The target is the CheW protein from Acetivibrio: MSQQYVIFKLNDKYFGVNIAHVMEIIWPQKVFKVPDTPPYVEGLINVRGKVFALLNLKEKFRLPDTKVMDEEAKMIIVMINSKTLAFMVDVVEEIISIEDEEIVAVSDSSLSHCKKYLKGTAKFGDRSILLIDFEPILNETQK

The starting antibody Fv, numbered sequentially along VH and along VL: VH: DVQLQESGPSLVKPSQTLSLTCSVTGDSVSNDDWSWIRKFPGNRLEYMGYVLQDGETFYNPSLKSRISITRDTSKNQYYLDLNSVTTEDTATYYCANVNGEYWGQGTLVTVSA VL: DIVLTQSPATLSVTPGNSVSLSCRASQSVRIFLHWYQQKSHESPRLLIKFIKLRESGIPSRFSGSGSGTDFTLSINSVETEDFGMYFCQQSVRRPLTFGGGTKLEIK

Here is the predicted structure of the unmutated complex.
């Protein structure tokens, strides 16, 4: 079974999200700060009258906050089971097909704390791609 | 449903300012990002600029000192001002949301002495 | 500015046959390549976004493919309502730019 993934970067790492869960890929929007939220919540964005929580995935995954390539930065909005969230990415690279059989368990010990948010890894060319499962993240941020 | 309608002069003299209005119905002008696009004779399309939901603007560098895009939420309209026009500004002008889902019908503006 | 070069400039086809329209970018546009149709006396209509995602209401005979700098719009079994202009457009970098267009006309 082959599924299509949107490939993006956070710092020097490659990530993927199933395109079936992507609502929108947009230019960075103004962020409205909300008090008393977890550190990984940047705030809210308003996209054509709909409000989405904007998460900082670098903070959520405990990655270094390297500020690169503002010109190529985008926001991605995902929806699973009517739950939504948005997040900033450094670059959106491409859409690729990945066979389910090509997905293997995450073996990088530096990622042990976020394995529950990862469907697994896959190779594409010389790149290792971390496939994100947003359902656990959505369940944690929305009840 | 969202509908867009351009209005303004069909004839403008060189060196004058071209001013167009886009009237938005079916949603608030504050709920989307709105653009102006023009089609020259010979079918070339040019993205002129846009105004974001939060009021920030982007203008095509080829037009940056001549163009202004503004909006009025009380009238549910947004506007194009293009200064110091020449005959090379003759085109059909469209308003559209930035994602390209909604377009006005277009208005032909001729710049002629 | 990113230049999008469409070819051919004009494509004549008998209804029922299939066609492919080319769009080449002067530098990578990654996935930010979109296709519009414009029929005579109408406004442009978004067909396909992000290379290959059909907009709601667009028939399945329209499909997009490509990557990086080379992109194709395919129309399987062209119908009479498909004749008109087709434009590619990039949104990876400002200013947003359109290709020069391909005219699809009846043979």
């Amino acid at each position: 079974m082959s599924q299509q993934y949107v490939i993006f970067k956070l710092n020097d790492k490659y990530f993927g999200v199933n395109i079936a869960h992507v609502m929108e890929i947009i230019w960075p929007q103004k962020v409205f700060k909300v008090p008393d939220t977890p550190p990984y919540v940047e705030g809210l964005i308003n996209v054509r009258g709909k409000v989405f929580a904007l998460l900082n995935l670098k903070e959520k995954f405990r990655l270094p906050d390297t500020k690169v390539m503002d010109e190529e930065a985008k926001m991605i909005i995902v929806m699973i089971n009517s739950k939504t969230l948005a997040f900033m990415v450094d670059v959106v690279e491409e859409i690729i097909s990945i066979e389910d059989e090509e997905i293997v368990a995450v073996s990088d010990s530096s990622l042990s704390h976020c394995k529950k948010y990862l469907k697994g890894t896959a190779k594409f060319g010389d790149r290792s791609i971390l496939l994100i499962d947003f359902e656990p993240i959505l369940n944690e941020t929305q009840k | 449903d969202v509908q867009l309608q351009e209005s303004g002069p069909s004839l403008v003299k060189p060196s004058q300012t071209l001013s167009l209005t886009c009237s938005v119905t079916g949603d608030s002008v504050s709920n989307d990002d709105w653009s102006w696009i023009r089609k020259f004779p010979g079918n070339r399309l040019e993205y002129m600029g846009y105004v974001l939901q939060d009021g920030e603007t982007f203008y095509n560098p080829s037009l940056k000192s001549r163009i202004s895009i503004t909006r009025d939420t009380s009238k549910n309209q947004y506007y194009l001002d293009l200064n110091s026009v020449t005959t090379e500004d003759t085109a059909t002008y469209y308003c559209a949301n930035v994602n390209g889902e909604y377009w006005g019908q277009g208005t032909l503006v001729t710049v002629s002495a | 500015d990113i230049v999008l070069t469409q070819s051919p400039a004009t494509l004549s086809v008998t209804p029922g046959n299939s066609v492919s329209l080319s769009c080449r970018a002067s530098q990578s546009v990654r996935i930010f390549l979109h296709w519009y149709q414009q029929k005579s006396h109408e406004s442009p209509r978004l067909l396909i976004k992000f290379i290959k995602l059909r907009e709601s209401g667009i028939p399945s005979r329209f499909s997009g493919s490509g990557s990086g700098t080379d992109f194709t719009l395919s129309i399987n079994s062209v119908e009479t309502e498909d004749f008109g202009m087709y434009f590619c457009q990039q949104s990876v970098r400002r200013p947003l730019t359109f290709g020069g267009g391909t005219k699809l006309e009846i043979k």

All structures and outcomes here are computer predictions of binding, not measurements.

## Variant 1

Q: What happens with VH N31->D in CDR-H1 and VL F50->I in CDR-L2?

A: The variant ranks about level with the starting design, which remains the template. VH D31 still leans on target R48 but loses a backbone hydrogen bond to it. VL I50 gives up the ring's contact with target I25 and only grazes target I95. These losses do not explain the unchanged rank.

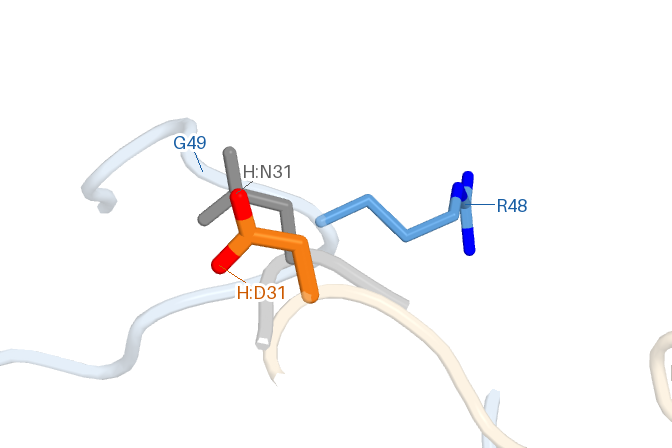
VH N31->D near target R48 and G49, with the old side chain gray, the new one orange and the target blue. Only one of the repeated predictions is pictured each time, with dashes for its possible hydrogen bonds; some don't hold up in repeat predictions, and the text doesn't count them.

## Variant 2

Q: How do VH Q53->M and D54->Y, both in CDR-H2, fare with VL R30->W and R94->I?

A: They rank worse, so the template stays. VH M53 touches target V47 but cannot make glutamine's hydrogen bonds to target N46 and the R48 backbone. In CDR-L1, W30 replaces salt bridges to target E72 and E93 with a hydrogen bond to E72, while VL I94 nearly leaves target W27. VH Y54 gains contact with target K30, F32 and N46, but the polar losses may outweigh this.

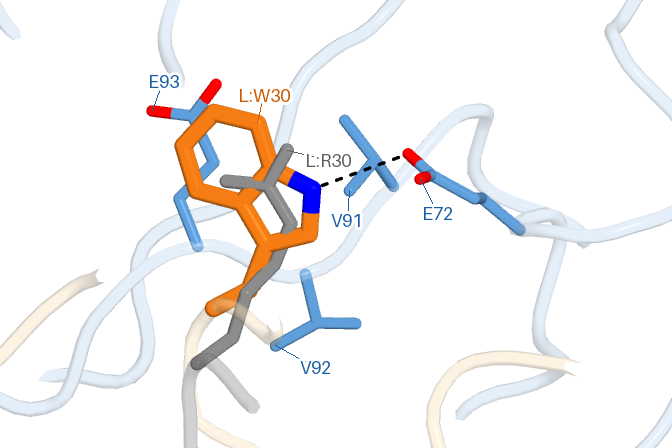
VL R30->W beside target E72, V91, V92 and E93.

## Variant 3

Q: What about VH Q53->F with VL F32->L in CDR-L1?

A: The modelled interaction gets much weaker, and both are dropped. VH F53 rests on target Q29, without the hydrogen bonds to N46 and R48. VL F32 spanned target I25, V92 and K74, whereas leucine reaches only K74. Either loss could be responsible.

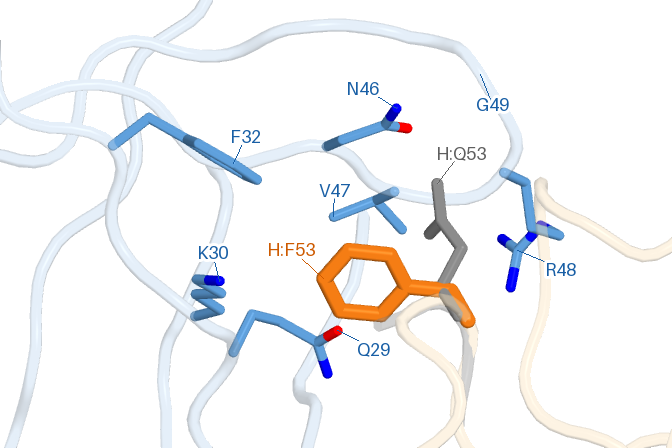
VH Q53->F among target Q29, N46, V47 and R48.

## Variant 4

Q: Where do VL V92->A and R94->H, both in CDR-L3, leave the design?

A: It ranks lower, and the template is unchanged. VL V92 only brushed the target, alanine makes no lasting contact, and VL H94 lies against target W27 as arginine did. The cost may be indirect: VH Q53 loses both hydrogen bonds, VL F32 leaves target I25, and VH E101 approaches the like-charged target E24.

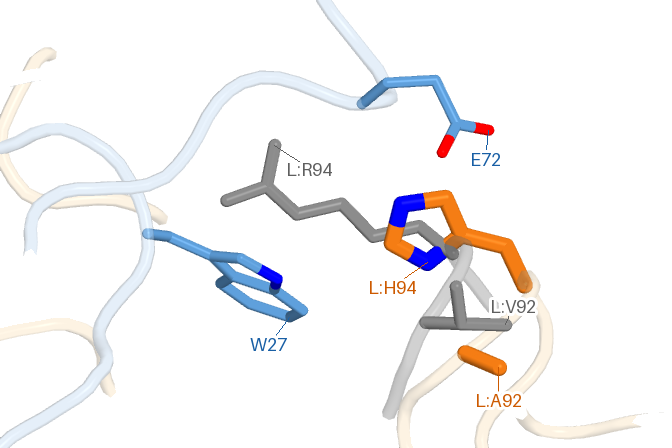
VL R94->H and V92->A near target W27 and E72.

## Variant 5

Q: What follows from VH D54->E plus VL F32->Y, F50->W and K52->D?

A: By the model, this variant is far less likely to bind, and it is discarded. Its placement on the target is too uncertain to read new contacts. The three VL positions previously covered target I25, V92, I95 and K74, so larger rings and an acid may suit this mostly hydrophobic patch poorly.

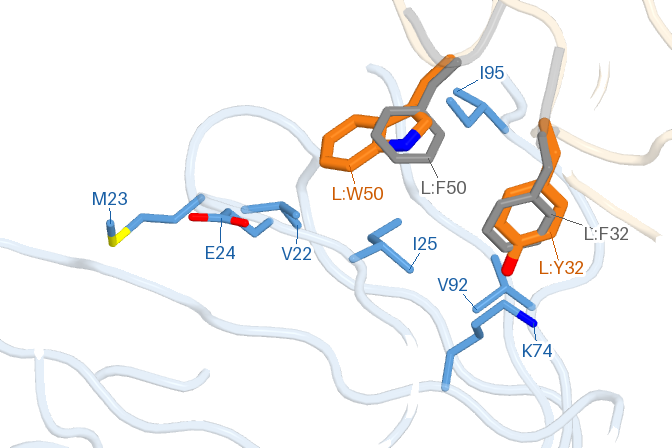
VL F32->Y and F50->W with target I25, K74, V92 and I95.

## Variant 6

Q: How does the template respond to VH N99->Q and E101->W in CDR-H3, with VL R30->K and I31->R?

A: The variant ranks far lower and is set aside, with no reliable binding geometry. The VH positions were only marginal contacts. VL I31, however, nestled against target V92, E94 and I95, beside the salt bridges of VL R30. A long, charged side chain might disrupt that fit, though no single mutation can be blamed.

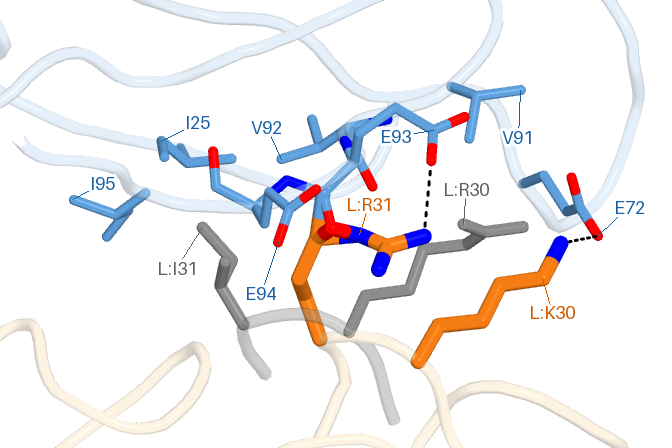
VL I31->R and R30->K with target E72 and the V91 to I95 strand.

## Variant 7

Q: What do VH D54->Y and VL R94->K do together?

A: This pair ranks better and becomes the template. Aspartate hardly reached target K30, while tyrosine sits against target F32. VL K94 keeps the contact with target W27, a ring well suited to a long cationic side chain. The added aromatic contact may help, but tyrosine also appeared in the lower-ranked variant 2 and is never tested alone.

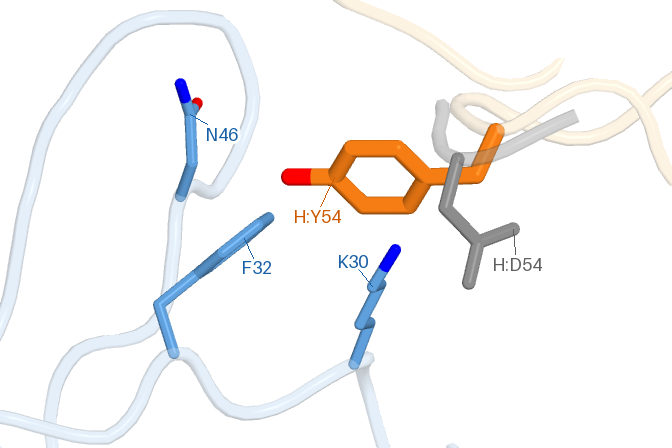
VH D54->Y near target K30, F32 and N46.

## Variant 8

Q: What is the effect of VL F32->H with VL S91->N in CDR-L3?

A: Predicted binding weakens, so neither is kept. VL N91 skims target W27 just as serine did. VL H32, like leucine earlier, holds target K74 but loses I25 and V92. This suggests that the site needs a ring both broad and nonpolar.

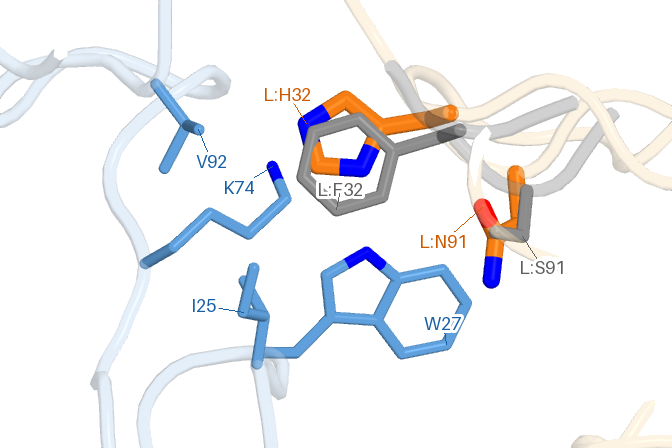
VL F32->H and S91->N near target I25, W27, K74 and V92.

## Variant 9

Q: How does VH Y54->W do alongside VL F50->G, R93->Q and K94->R?

A: It ranks much worse, and the template holds. VH W54 touches target K30, F32 and N46, and VL R94 stays on target W27. But VL Q93 forfeits salt bridges to target E71 and E72. Glycine removes the contact with target I25, and nearby VL K52 and L53 let go of target I95 and I19. Lost charge pairing and a detached CDR-L2 are both plausible causes.

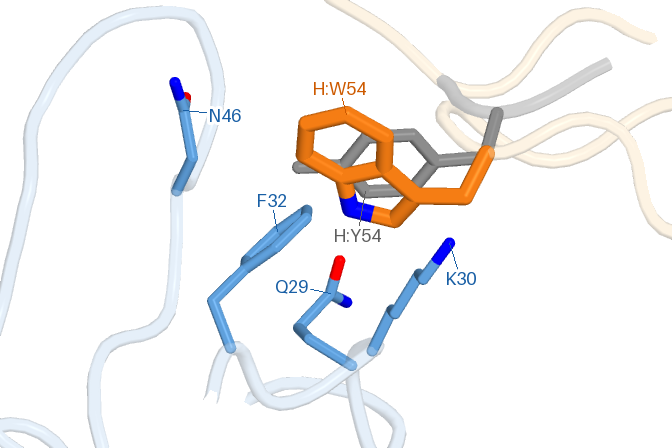
VH Y54->W near target Q29, K30, F32 and N46.

## Variant 10

Q: What comes of VL K52->Q in CDR-L2 with VL P95->H in CDR-L3?

A: The modelled interaction gets stronger, making this the template. Lysine lay against target I95, and glutamine's neutral amide now hydrogen-bonds to target Q4. That bond is the visible gain. VL position 95 has no persistent contact before or after, but replacing proline could reshape the loop and contribute too.

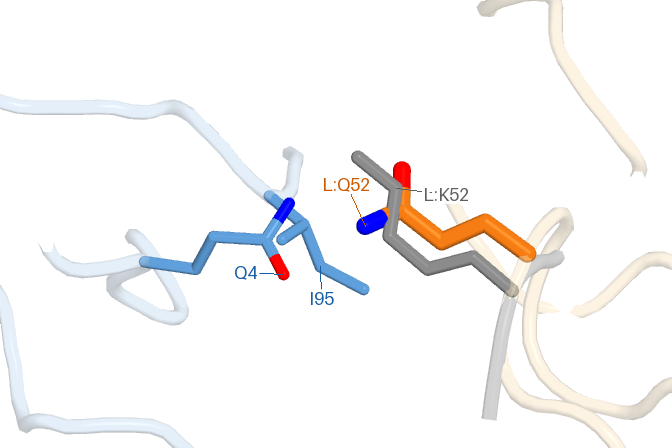
VL K52->Q beside target Q4 and I95.

## Variant 11

Q: What if VL I31->L is combined with VL R93->G?

A: The design ranks lower, and both are left behind. Leucine keeps target V92 and I95 but loses E94, and glycine removes a salt bridge to target E71. VL R30 also loses its bridge to target E93, and VL F32 slips off target I25. A new salt bridge from VH E101 to target R48 apparently does not compensate.

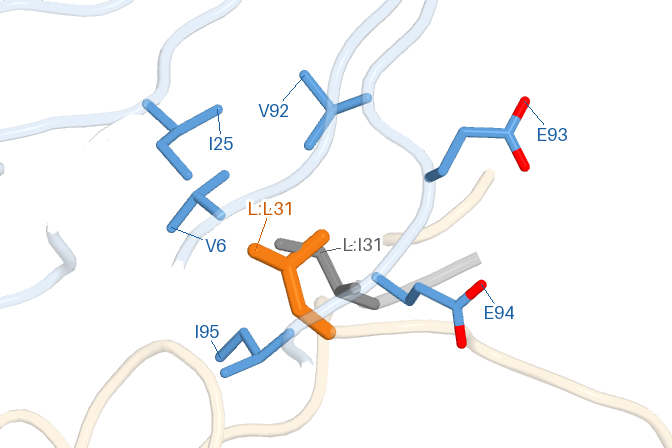
VL I31->L against target V92, E94 and I95.

## Variant 12

Q: How does VH Y54->W fare with VL I31->F?

A: The model finds it less likely to bind, so the template is retained. VL F31 touches more of the target, adding V6, I25 and E93, yet VL L53 loses target I19. VH W54 shifts to target Q29, giving up tyrosine's contacts with target F32 and N46, including a hydrogen bond to the N46 backbone. Extra bulk may displace useful contacts.

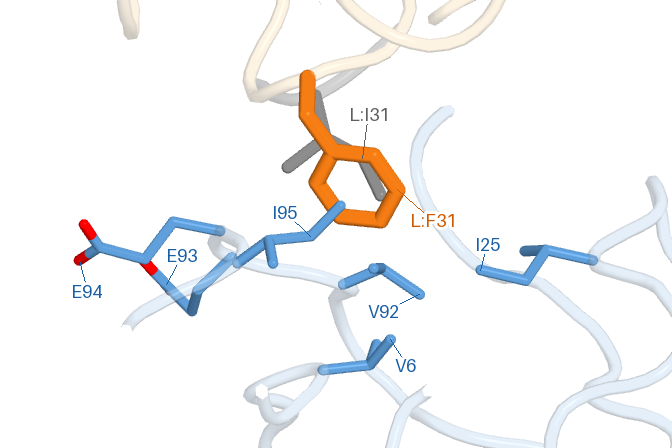
VL I31->F among target V6, I25 and V92 to I95.

## Variant 13

Q: What results from VH S30->T, L52->F and Y54->D, with VL L96->M?

A: The variant ranks higher and takes over as the template. In CDR-H2, F52 reaches target W27, which leucine did not hold, while VH Y50 loses its contact there. VL M96 stays on target W27, and VH T30, like serine, makes no stable contact. The new ring pairing may drive the gain. VH D54 surrenders tyrosine's contacts, so those appear dispensable here.

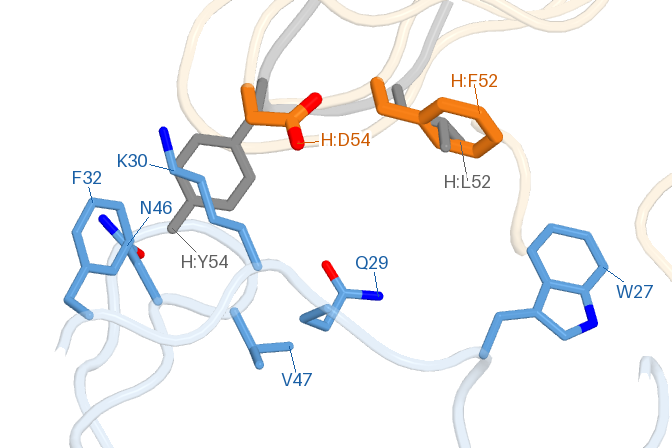
VH Y54->D and L52->F near target W27, K30, F32 and N46.

## Variant 14

Q: What happens with VH N31->S and F52->L?

A: It ranks worse and is not adopted. The shorter serine scarcely reaches target R48, and leucine loses target W27, although VH Y50 regains it. This fits a preference for phenylalanine at VH 52, but the serine could share the cost.

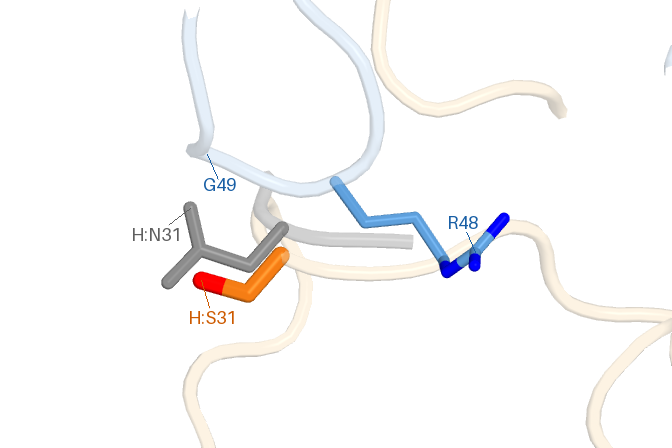
VH N31->S near target R48 and G49.

## The final design

Variant 13 is the best overall, ranking far higher than the start, with a confidently predicted interface. It carries VH S30->T and L52->F, and VL K52->Q, R94->K, P95->H and L96->M.

Its sequence: VH: DVQLQESGPSLVKPSQTLSLTCSVTGDSVTNDDWSWIRKFPGNRLEYMGYVFQDGETFYNPSLKSRISITRDTSKNQYYLDLNSVTTEDTATYYCANVNGEYWGQGTLVTVSA VL: DIVLTQSPATLSVTPGNSVSLSCRASQSVRIFLHWYQQKSHESPRLLIKFIQLRESGIPSRFSGSGSGTDFTLSINSVETEDFGMYFCQQSVRKHMTFGGGTKLEIK

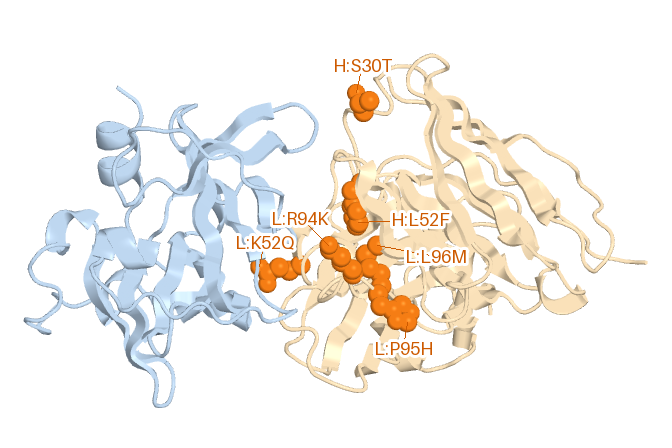
The final complex, target pale blue and binder pale orange, with side chains that differ from the start as orange spheres.

Although mutations were never tested singly, the predictions favor a consistent pattern. The target's strand residues I25, V92 and I95 suit fitted hydrophobic side chains, namely VL I31 and F32, with VL F50 looking more replaceable. Acidic target E71, E72 and E93 call for arginines at VL 30 and 93. Target W27 is best surrounded by an aromatic VH F52, a cationic VL K94 and nonpolar VH V98 and VL M96. Amides serve the polar sites: VH Q53 at target N46 and R48, VH N31 against R48, and VL Q52 at target Q4.

The predictions disfavor neutralizing those arginines, making VH 53 hydrophobic, replacing VL I31 or F32, and placing tryptophan at VH 54.